A nanobody against a DUF736 protein

The target was a DUF736 domain-containing protein from Alphaproteobacteria, possibly one domain of a longer chain. The site lay across several strands and their adjoining loops, mixing charged side chains with nonpolar patches. All structures and effects on binding described here were computed, not measured.

Target sequence: MIRIGEFREHGDGYSGRLEMLGLRAAVLILPATRSDVRNAPDFRVHAGETADGPEIGAAWKRTGERAGAYLAVVVDDPQLPRAIRANLFRPTIEGQPHLLFWQRNRRRRETEQQ

Starting nanobody: QVQLVESGGGVVQPGRSLRLSCAASGSISSIELMGWYRQAPGKQRELVASIYVSDGATNYADSVKGRFTISRDNSKNTMYLQMNSLKPEDTAVYYCYAKYVYIDSDGYPGLLSYWGQGTQVTVSS

The two are predicted to dock like this:
């Protein structure tokens, strides 16, 4: 797995950085309010260190067989050539940061477009 | 498929006001966030203002705080940007923008960004 960031708990969310080739940015992950939007995110992702930064993505709570609870994170901004998909995992060792691992974008099947 | 159509741009003198509109149509029930970006000649596209569909939470660029107001009319699926006290540095093409939430065929969540065609705002004496 390819690490592209690290985060620490910050209030009810997370604060950290994206660190990729050609991109280094502070990122804040905040709880989203309850929503009637279909498949609404659990978290809102902002550039910068405060909620005043631009909205650059979203995150959803997920559960994996091996990883347990984690976040599926999507970052999409006009300056990116394509959206970044990643998973944020809890540390296995107390005191270590949560690590953000890059996920390859999957090809969307043409026959499933409606 | 989401279509965004902007209107309301124009040429105005400094200190005047303009109101931009953005009408959304198509598969709009999964739009999570709408907003405005702008791009001046020789500069990168920058966020101006945004609003969350679910709770109306807003965000503004520092350069426009106190002068610009973003709002939505839920009944018409239309977003507005009221631009007061316009300055020459506000001259740019303004783009309407929406983020659409989806679940792919593997059950993984994603975002799609939709953009309008852009509308020119020119502030000149």
């Amino acid at each position: 797995m390819i690490r592209i960031g690290e985060f620490r708990e910050h209030g009810d969310g997370y604060s950290g950085r994206l660190e990729m080739l050609g991109l280094r940015a502070a990122v804040l992950i905040l709880p989203a309010t309850r929503s009637d939007v279909r498949n609404a995110p659990d978290f809102r992702v902002h550039a910068g260190e405060t909620a005043d930064g631009p909205e650059i993505g979203a995150a959803w709570k997920r559960t994996g067989e091996r990883a347990g609870a984690y976040l599926a994170v999507v970052v999409d901004d006009p300056q990116l050539p394509r959206a970044i998909r990643a998973n944020l995992f809890r540390p296995t060792i107390e005191g270590q940061p949560h690590l953000l691992f890059w996920q390859r974008n999957r090809r969307r099947r043409e026959t499933e477009q409606q | 498929q989401v279509q965004l159509v902007e209107s309301g741009g124009g040429v105005v003198q400094p200190g005047r006001s303009l109101r931009l509109s953005c009408a959304a149509s198509g598969s709009i029930s999964s739009i999570e966030l709408m907003g405005w970006y702008r791009q001046a000649p020789g500069k990168q596209r920058e966020l101006v203002a945004s609003i969350y569909v679910s709770d109306g939470a807003t965000n503004y660029a520092d350069s426009v705080k106190g002068r610009f107001t973003i709002s939505r009319d839920n009944s018409k699926n239309t977003m507005y940007l009221q631009m007061n006290s316009l300055k020459p540095e506000d001259t740019a093409v303004y783009y309407c923008y929406a983020k659409y939430v989806y679940i792919d065929s593997d059950g993984y969540p994603g975002l799609l960004s939709y953009w309008g065609q852009g509308t020119q705002v020119t502030v000149s004496s």

Numbering runs sequentially along each chain, without an antibody scheme. The nanobody's CDR2 lay against target T33, R44 and E55, while CDR3 stretched across target W60, V74 and R85. Every edit was to the binder, and each variant was compared with the baseline, the best design up to that point.

The first variant combined Y52F in CDR2 with G107L in CDR3 and was predicted to bind far more weakly. F52 still packed against target R44 and E55, and L107 kept the backbone hydrogen bond to target R62, but binder V101 and P109 lost some packing. Replacing a flexible glycine may have strained the loop, although the missing tyrosine hydroxyl could also have mattered.

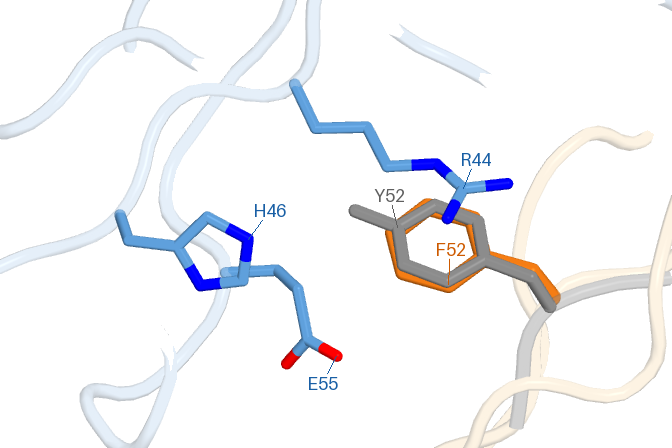
Y52F beside target R44, H46 and E55, with the old side chain gray, the new one orange and target residues blue. Here and below, any dashes link polar atoms that lie close in one sampled model; the text follows the consensus of the predictions, so the two can differ.

I31W in CDR1 with D55S in CDR2 was predicted to be strongly deleterious. No reliable pose emerged. I31 had only grazed target V37, whereas D55 had hydrogen-bonded to target T33 and formed a salt bridge with target R44. Losing that charge was a plausible cause, though the bulky tryptophan could not be excluded.

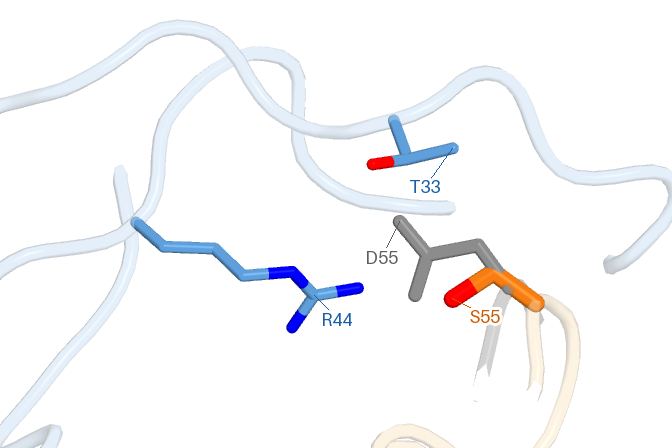
D55S with target T33 and R44.

Pairing S105G with Y108F, both in CDR3, was predicted to weaken binding. S105 had little contact to lose. F108 still packed on target A72 and R85 and reached target Q103, but lacked the hydrogen bonds tyrosine had made to target N87 and the backbone of target A86.

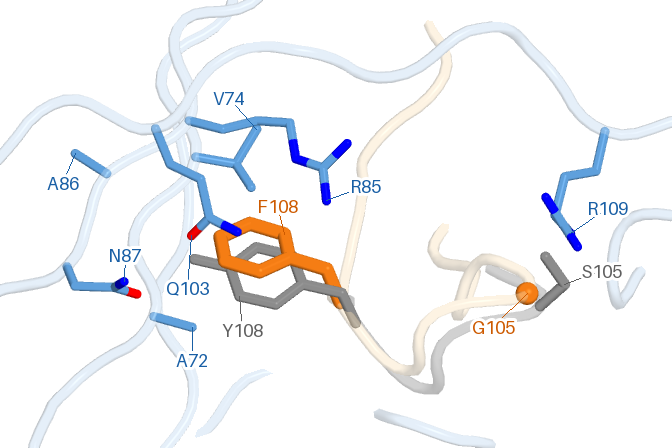
Y108F and S105G with target residues including A72, R85, A86 and N87.

Weaker binding was also predicted for S54D in CDR2 with I103F in CDR3. D54 formed a salt bridge with target R44 in place of serine's hydrogen bond, but left target S35. F103 added target W60 to its contact with target N39, while binder V101 lost its packing on target N39 and P41. The larger ring may have crowded its neighbor, but the two edits were not separated.

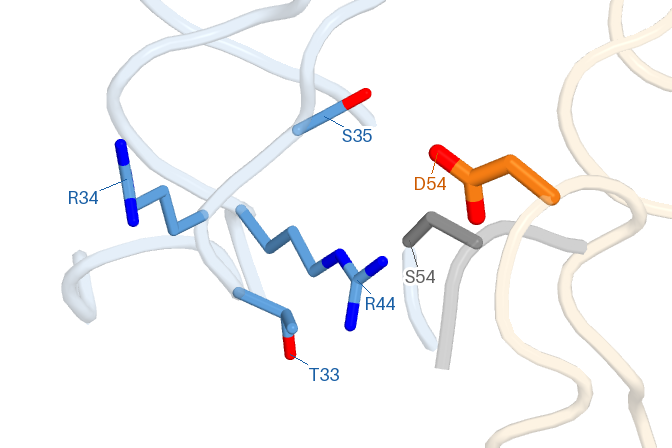
S54D with target T33, R34, S35 and R44.

S29P in CDR1 together with L111F in CDR3 was predicted to weaken binding greatly. P29 lost serine's glancing contact with target V37 and R38, while F111 covered the same target patch as leucine: G57, A58, W60 and V74. Binder L33 and S54 also lost packing, so either the rigid proline or the larger ring may have shifted the fit.

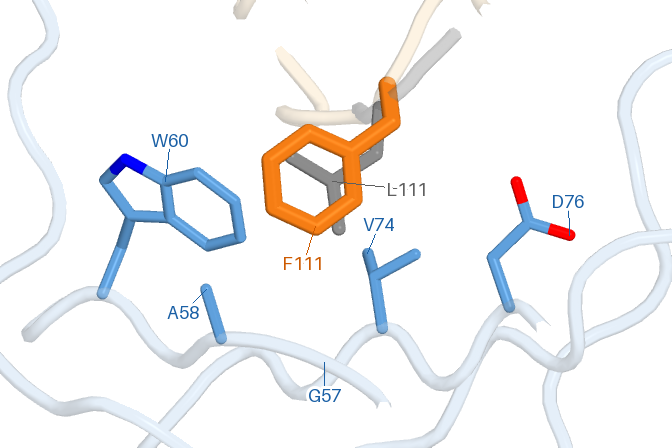
L111F with target G57, A58, W60, V74 and D76.

Y108F alone was predicted to be deleterious. The ring again stayed on target A72 and R85 without the hydrogen bonds to target A86 and N87. New hydrogen bonds from binder Q44 and K99 apparently did not compensate, suggesting that the hydroxyl was useful at this polar edge.

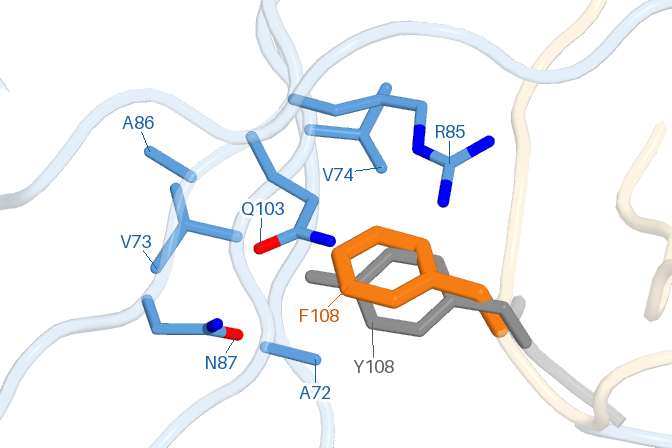
Y108F with target residues including A72, R85, N87 and Q103.

The single edit D55Y was predicted to bind far more weakly. It could not be placed on the target with confidence. A large neutral ring had replaced the small carboxylate beside target T33 and R44, strengthening the case that this spot favored aspartate.

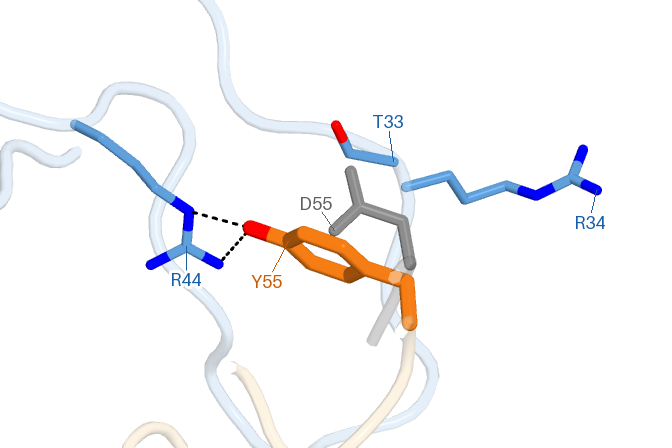
D55Y with target T33, R34 and R44.

For K99H, near the base of CDR3, the prediction was a large loss of binding. The model settled on no dependable pose. Lysine had donated a hydrogen bond to the backbone of target D76, and the shorter, mostly neutral histidine probably could not fill that role.

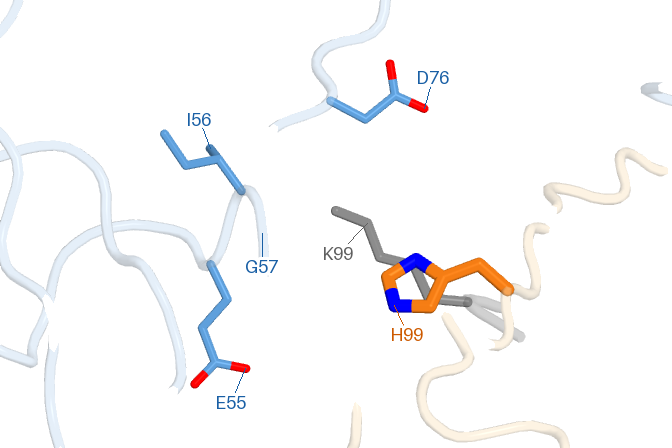
K99H with target E55, I56, G57 and D76.

E32I in CDR1 with K99R was predicted to be neutral. R99 kept the bond to target D76, added one to the backbone of target E55 and packed on target I56. I32 touched target V37 as well as P41, but binder S50 and S54 lost hydrogen bonds. A long, positive side chain seemed acceptable at binder position 99, at least in this pairing, and the baseline stayed unchanged.

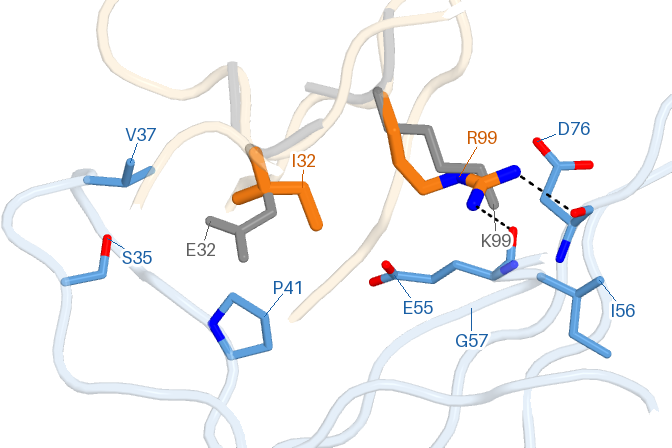
K99R and E32I with target residues including V37, P41, E55, I56 and D76.

Y52D with K99N was predicted to be strongly deleterious. The pose became uncertain. Aspartate removed the ring lying on target R44 and E55 and introduced a negative charge near that glutamate, while asparagine lacked lysine's reach and charge. Either could have been enough.

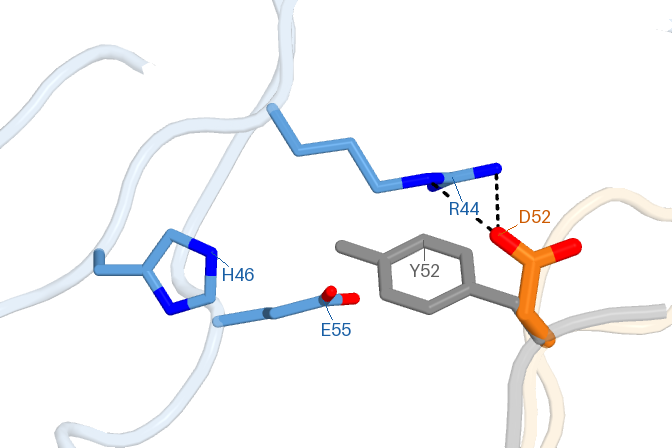
Y52D with target R44, H46 and E55.

Much weaker binding was predicted when Y97N and L111A were combined in CDR3. No convincing complex formed in the model. Alanine would have left the nonpolar patch at target W60 and V74 poorly covered. Y97 had no steady target contact, but may have supported the nanobody's own structure.

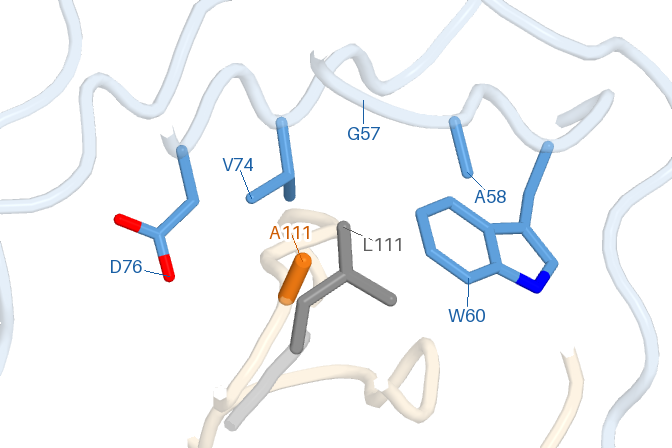
L111A, laid onto the earlier design's pose, with target G57, A58, W60, V74 and D76.

S50N, at the start of CDR2, was predicted to weaken binding. Serine had hydrogen-bonded to target E55, which asparagine scarcely touched. Binder K99 gained a salt bridge to that glutamate, but binder N59 lost its bonds to the backbone of target D52 and G53, as though the larger residue had displaced this edge of the interface.

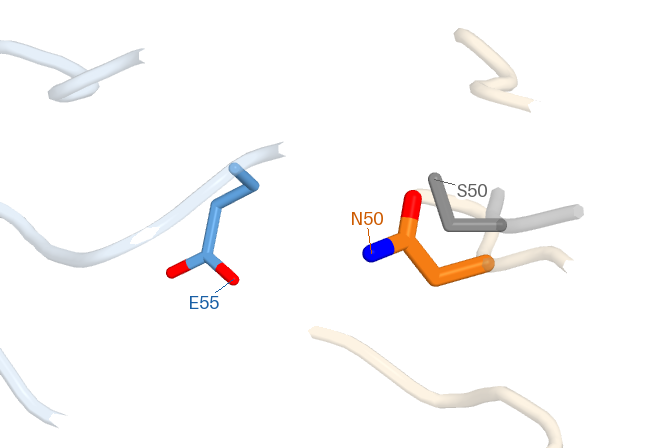
S50N with target E55.

K99L was predicted to bind much more weakly. As with histidine, no trustworthy pose was found. Leucine's side chain could not bond to the backbone of target D76 and offered no positive charge to this acidic neighborhood.

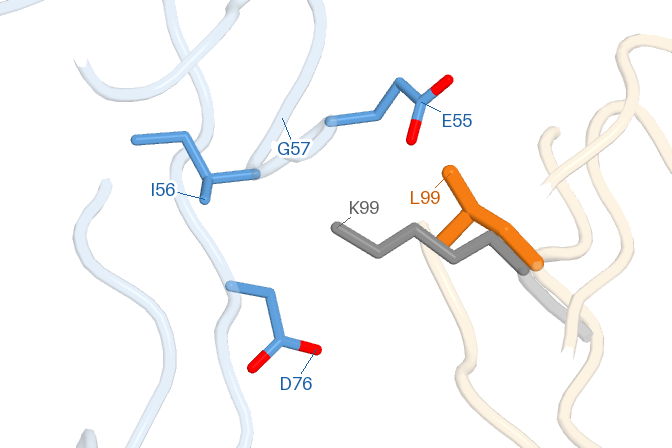
K99L, laid onto the earlier design's pose, with target E55, I56, G57 and D76.

Y52S on its own was predicted to be highly deleterious. Serine hydrogen-bonded to target R44 but gave up the ring's packing on target R44 and E55. Binder S50 lost its bond to target E55, and binder E32 moved close to that like charge. A hydroxyl appeared to be no substitute for the whole tyrosine.

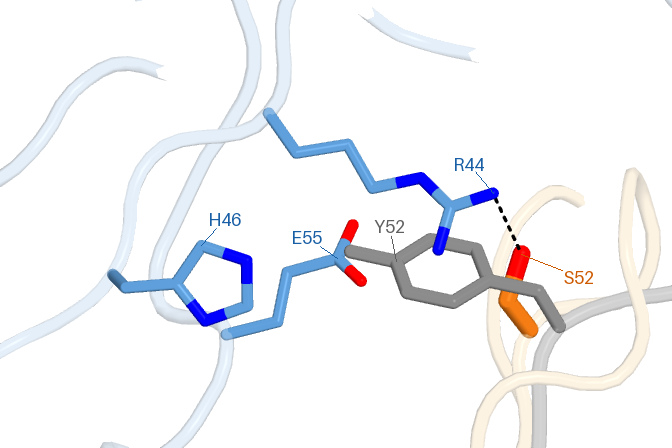
Y52S with target R44, H46 and E55.

V101A in CDR3 was predicted to strengthen binding, and it became the baseline. Alanine kept valine's contact with target N39 but not those with target P41 and W60, and binder D104 lost its salt bridge to target R85. In exchange, binder S29 and S30 hydrogen-bonded to the backbone of target R38, with S30 also packing against that residue. The smaller side chain may have let this target loop settle against CDR1.

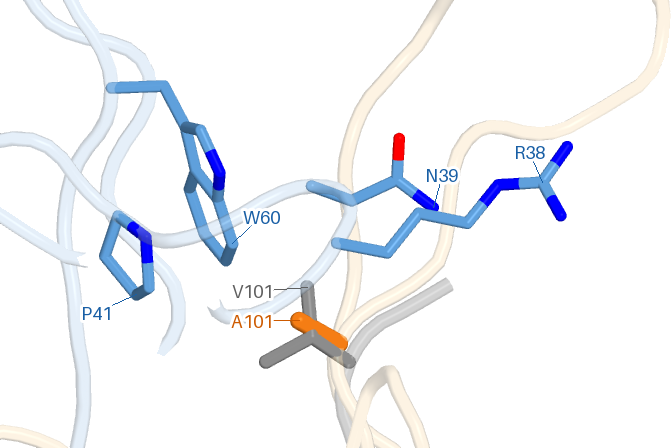
V101A with target R38, N39, P41 and W60.

On that baseline, E32Y was predicted to bind more weakly. Tyrosine packed on target P41, as glutamate had, and gained no further partner. Meanwhile binder S50 and S54 lost their hydrogen bonds to target E55 and R44, respectively, perhaps because the ring disturbed the seating of CDR2.

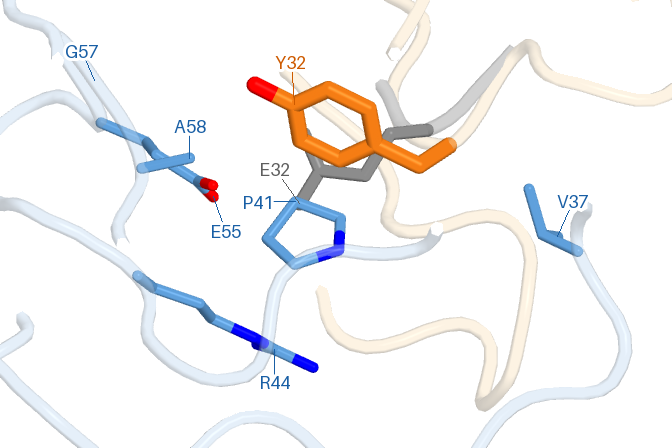
E32Y with target residues including P41, R44, E55 and A58.

E32Y combined with L111I was predicted to be beneficial, and both edits were carried forward. I111 kept target G57, W60 and V74 but released target A58. Y32 now packed on that alanine as well as target P41, and hydrogen-bonded to target E55. Binder Y37 and Y52 gained hydrogen bonds to target D77 and H46, respectively, while binder S50 and S113 lost theirs. Isoleucine may have made room for the tyrosine, but L111I was never tried alone, so the gain belonged to the pair.

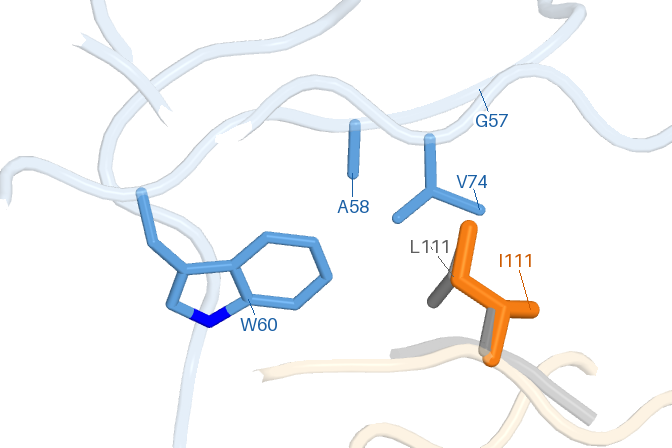
L111I with target G57, A58, W60 and V74.

L33Y in CDR1 was predicted to weaken binding. Tyrosine lay against target E55 just as leucine had, but binder Y32 lost target A58, and framework residues Y37 and L47 lost their contacts with target D77 and P54. The extra bulk probably unsettled its surroundings, and the edit was dropped.

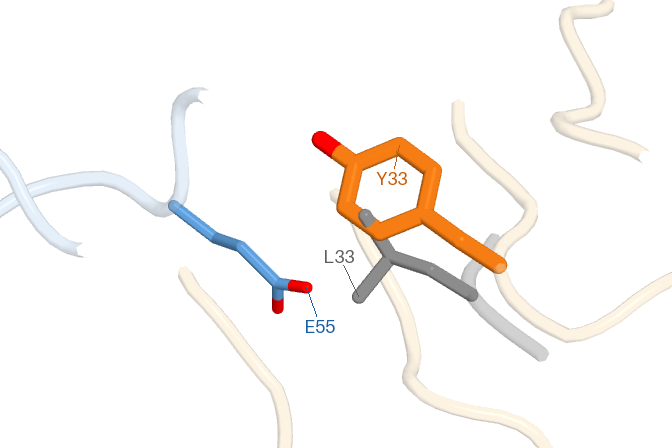
L33Y with target E55.

The best design overall therefore carried E32Y, V101A and L111I. It was predicted to bind far more tightly than the starting nanobody, with a confidently modelled interface.

Final nanobody: QVQLVESGGGVVQPGRSLRLSCAASGSISSIYLMGWYRQAPGKQRELVASIYVSDGATNYADSVKGRFTISRDNSKNTMYLQMNSLKPEDTAVYYCYAKYAYIDSDGYPGILSYWGQGTQVTVSS

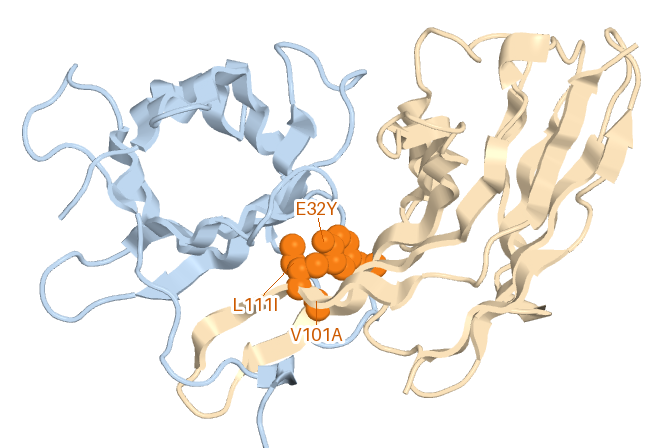
The whole final complex, with the target pale blue, the binder pale orange and the side chains that differ from the start as orange spheres.

Taken together, the predictions favored a binder that met the charged stretch at target R44, E55 and D76 with aspartate at position 55, tyrosine at 52 and a long, positive side chain at 99. Small serines at binder 50 and 54 and leucine at 33 suited the surrounding space. The nonpolar patch at target W60 and V74 favored a medium aliphatic residue at binder 111, best as isoleucine paired with tyrosine at 32. Alanine at binder 101 was preferred, apparently helping CDR1 reach target R38. Tyrosine beat phenylalanine at binder 108, although its original hydrogen bonds were absent from the final model. The changes to avoid were removing the charge at binder 55 or 99, removing the ring at 52, and adding bulk that found no new partner.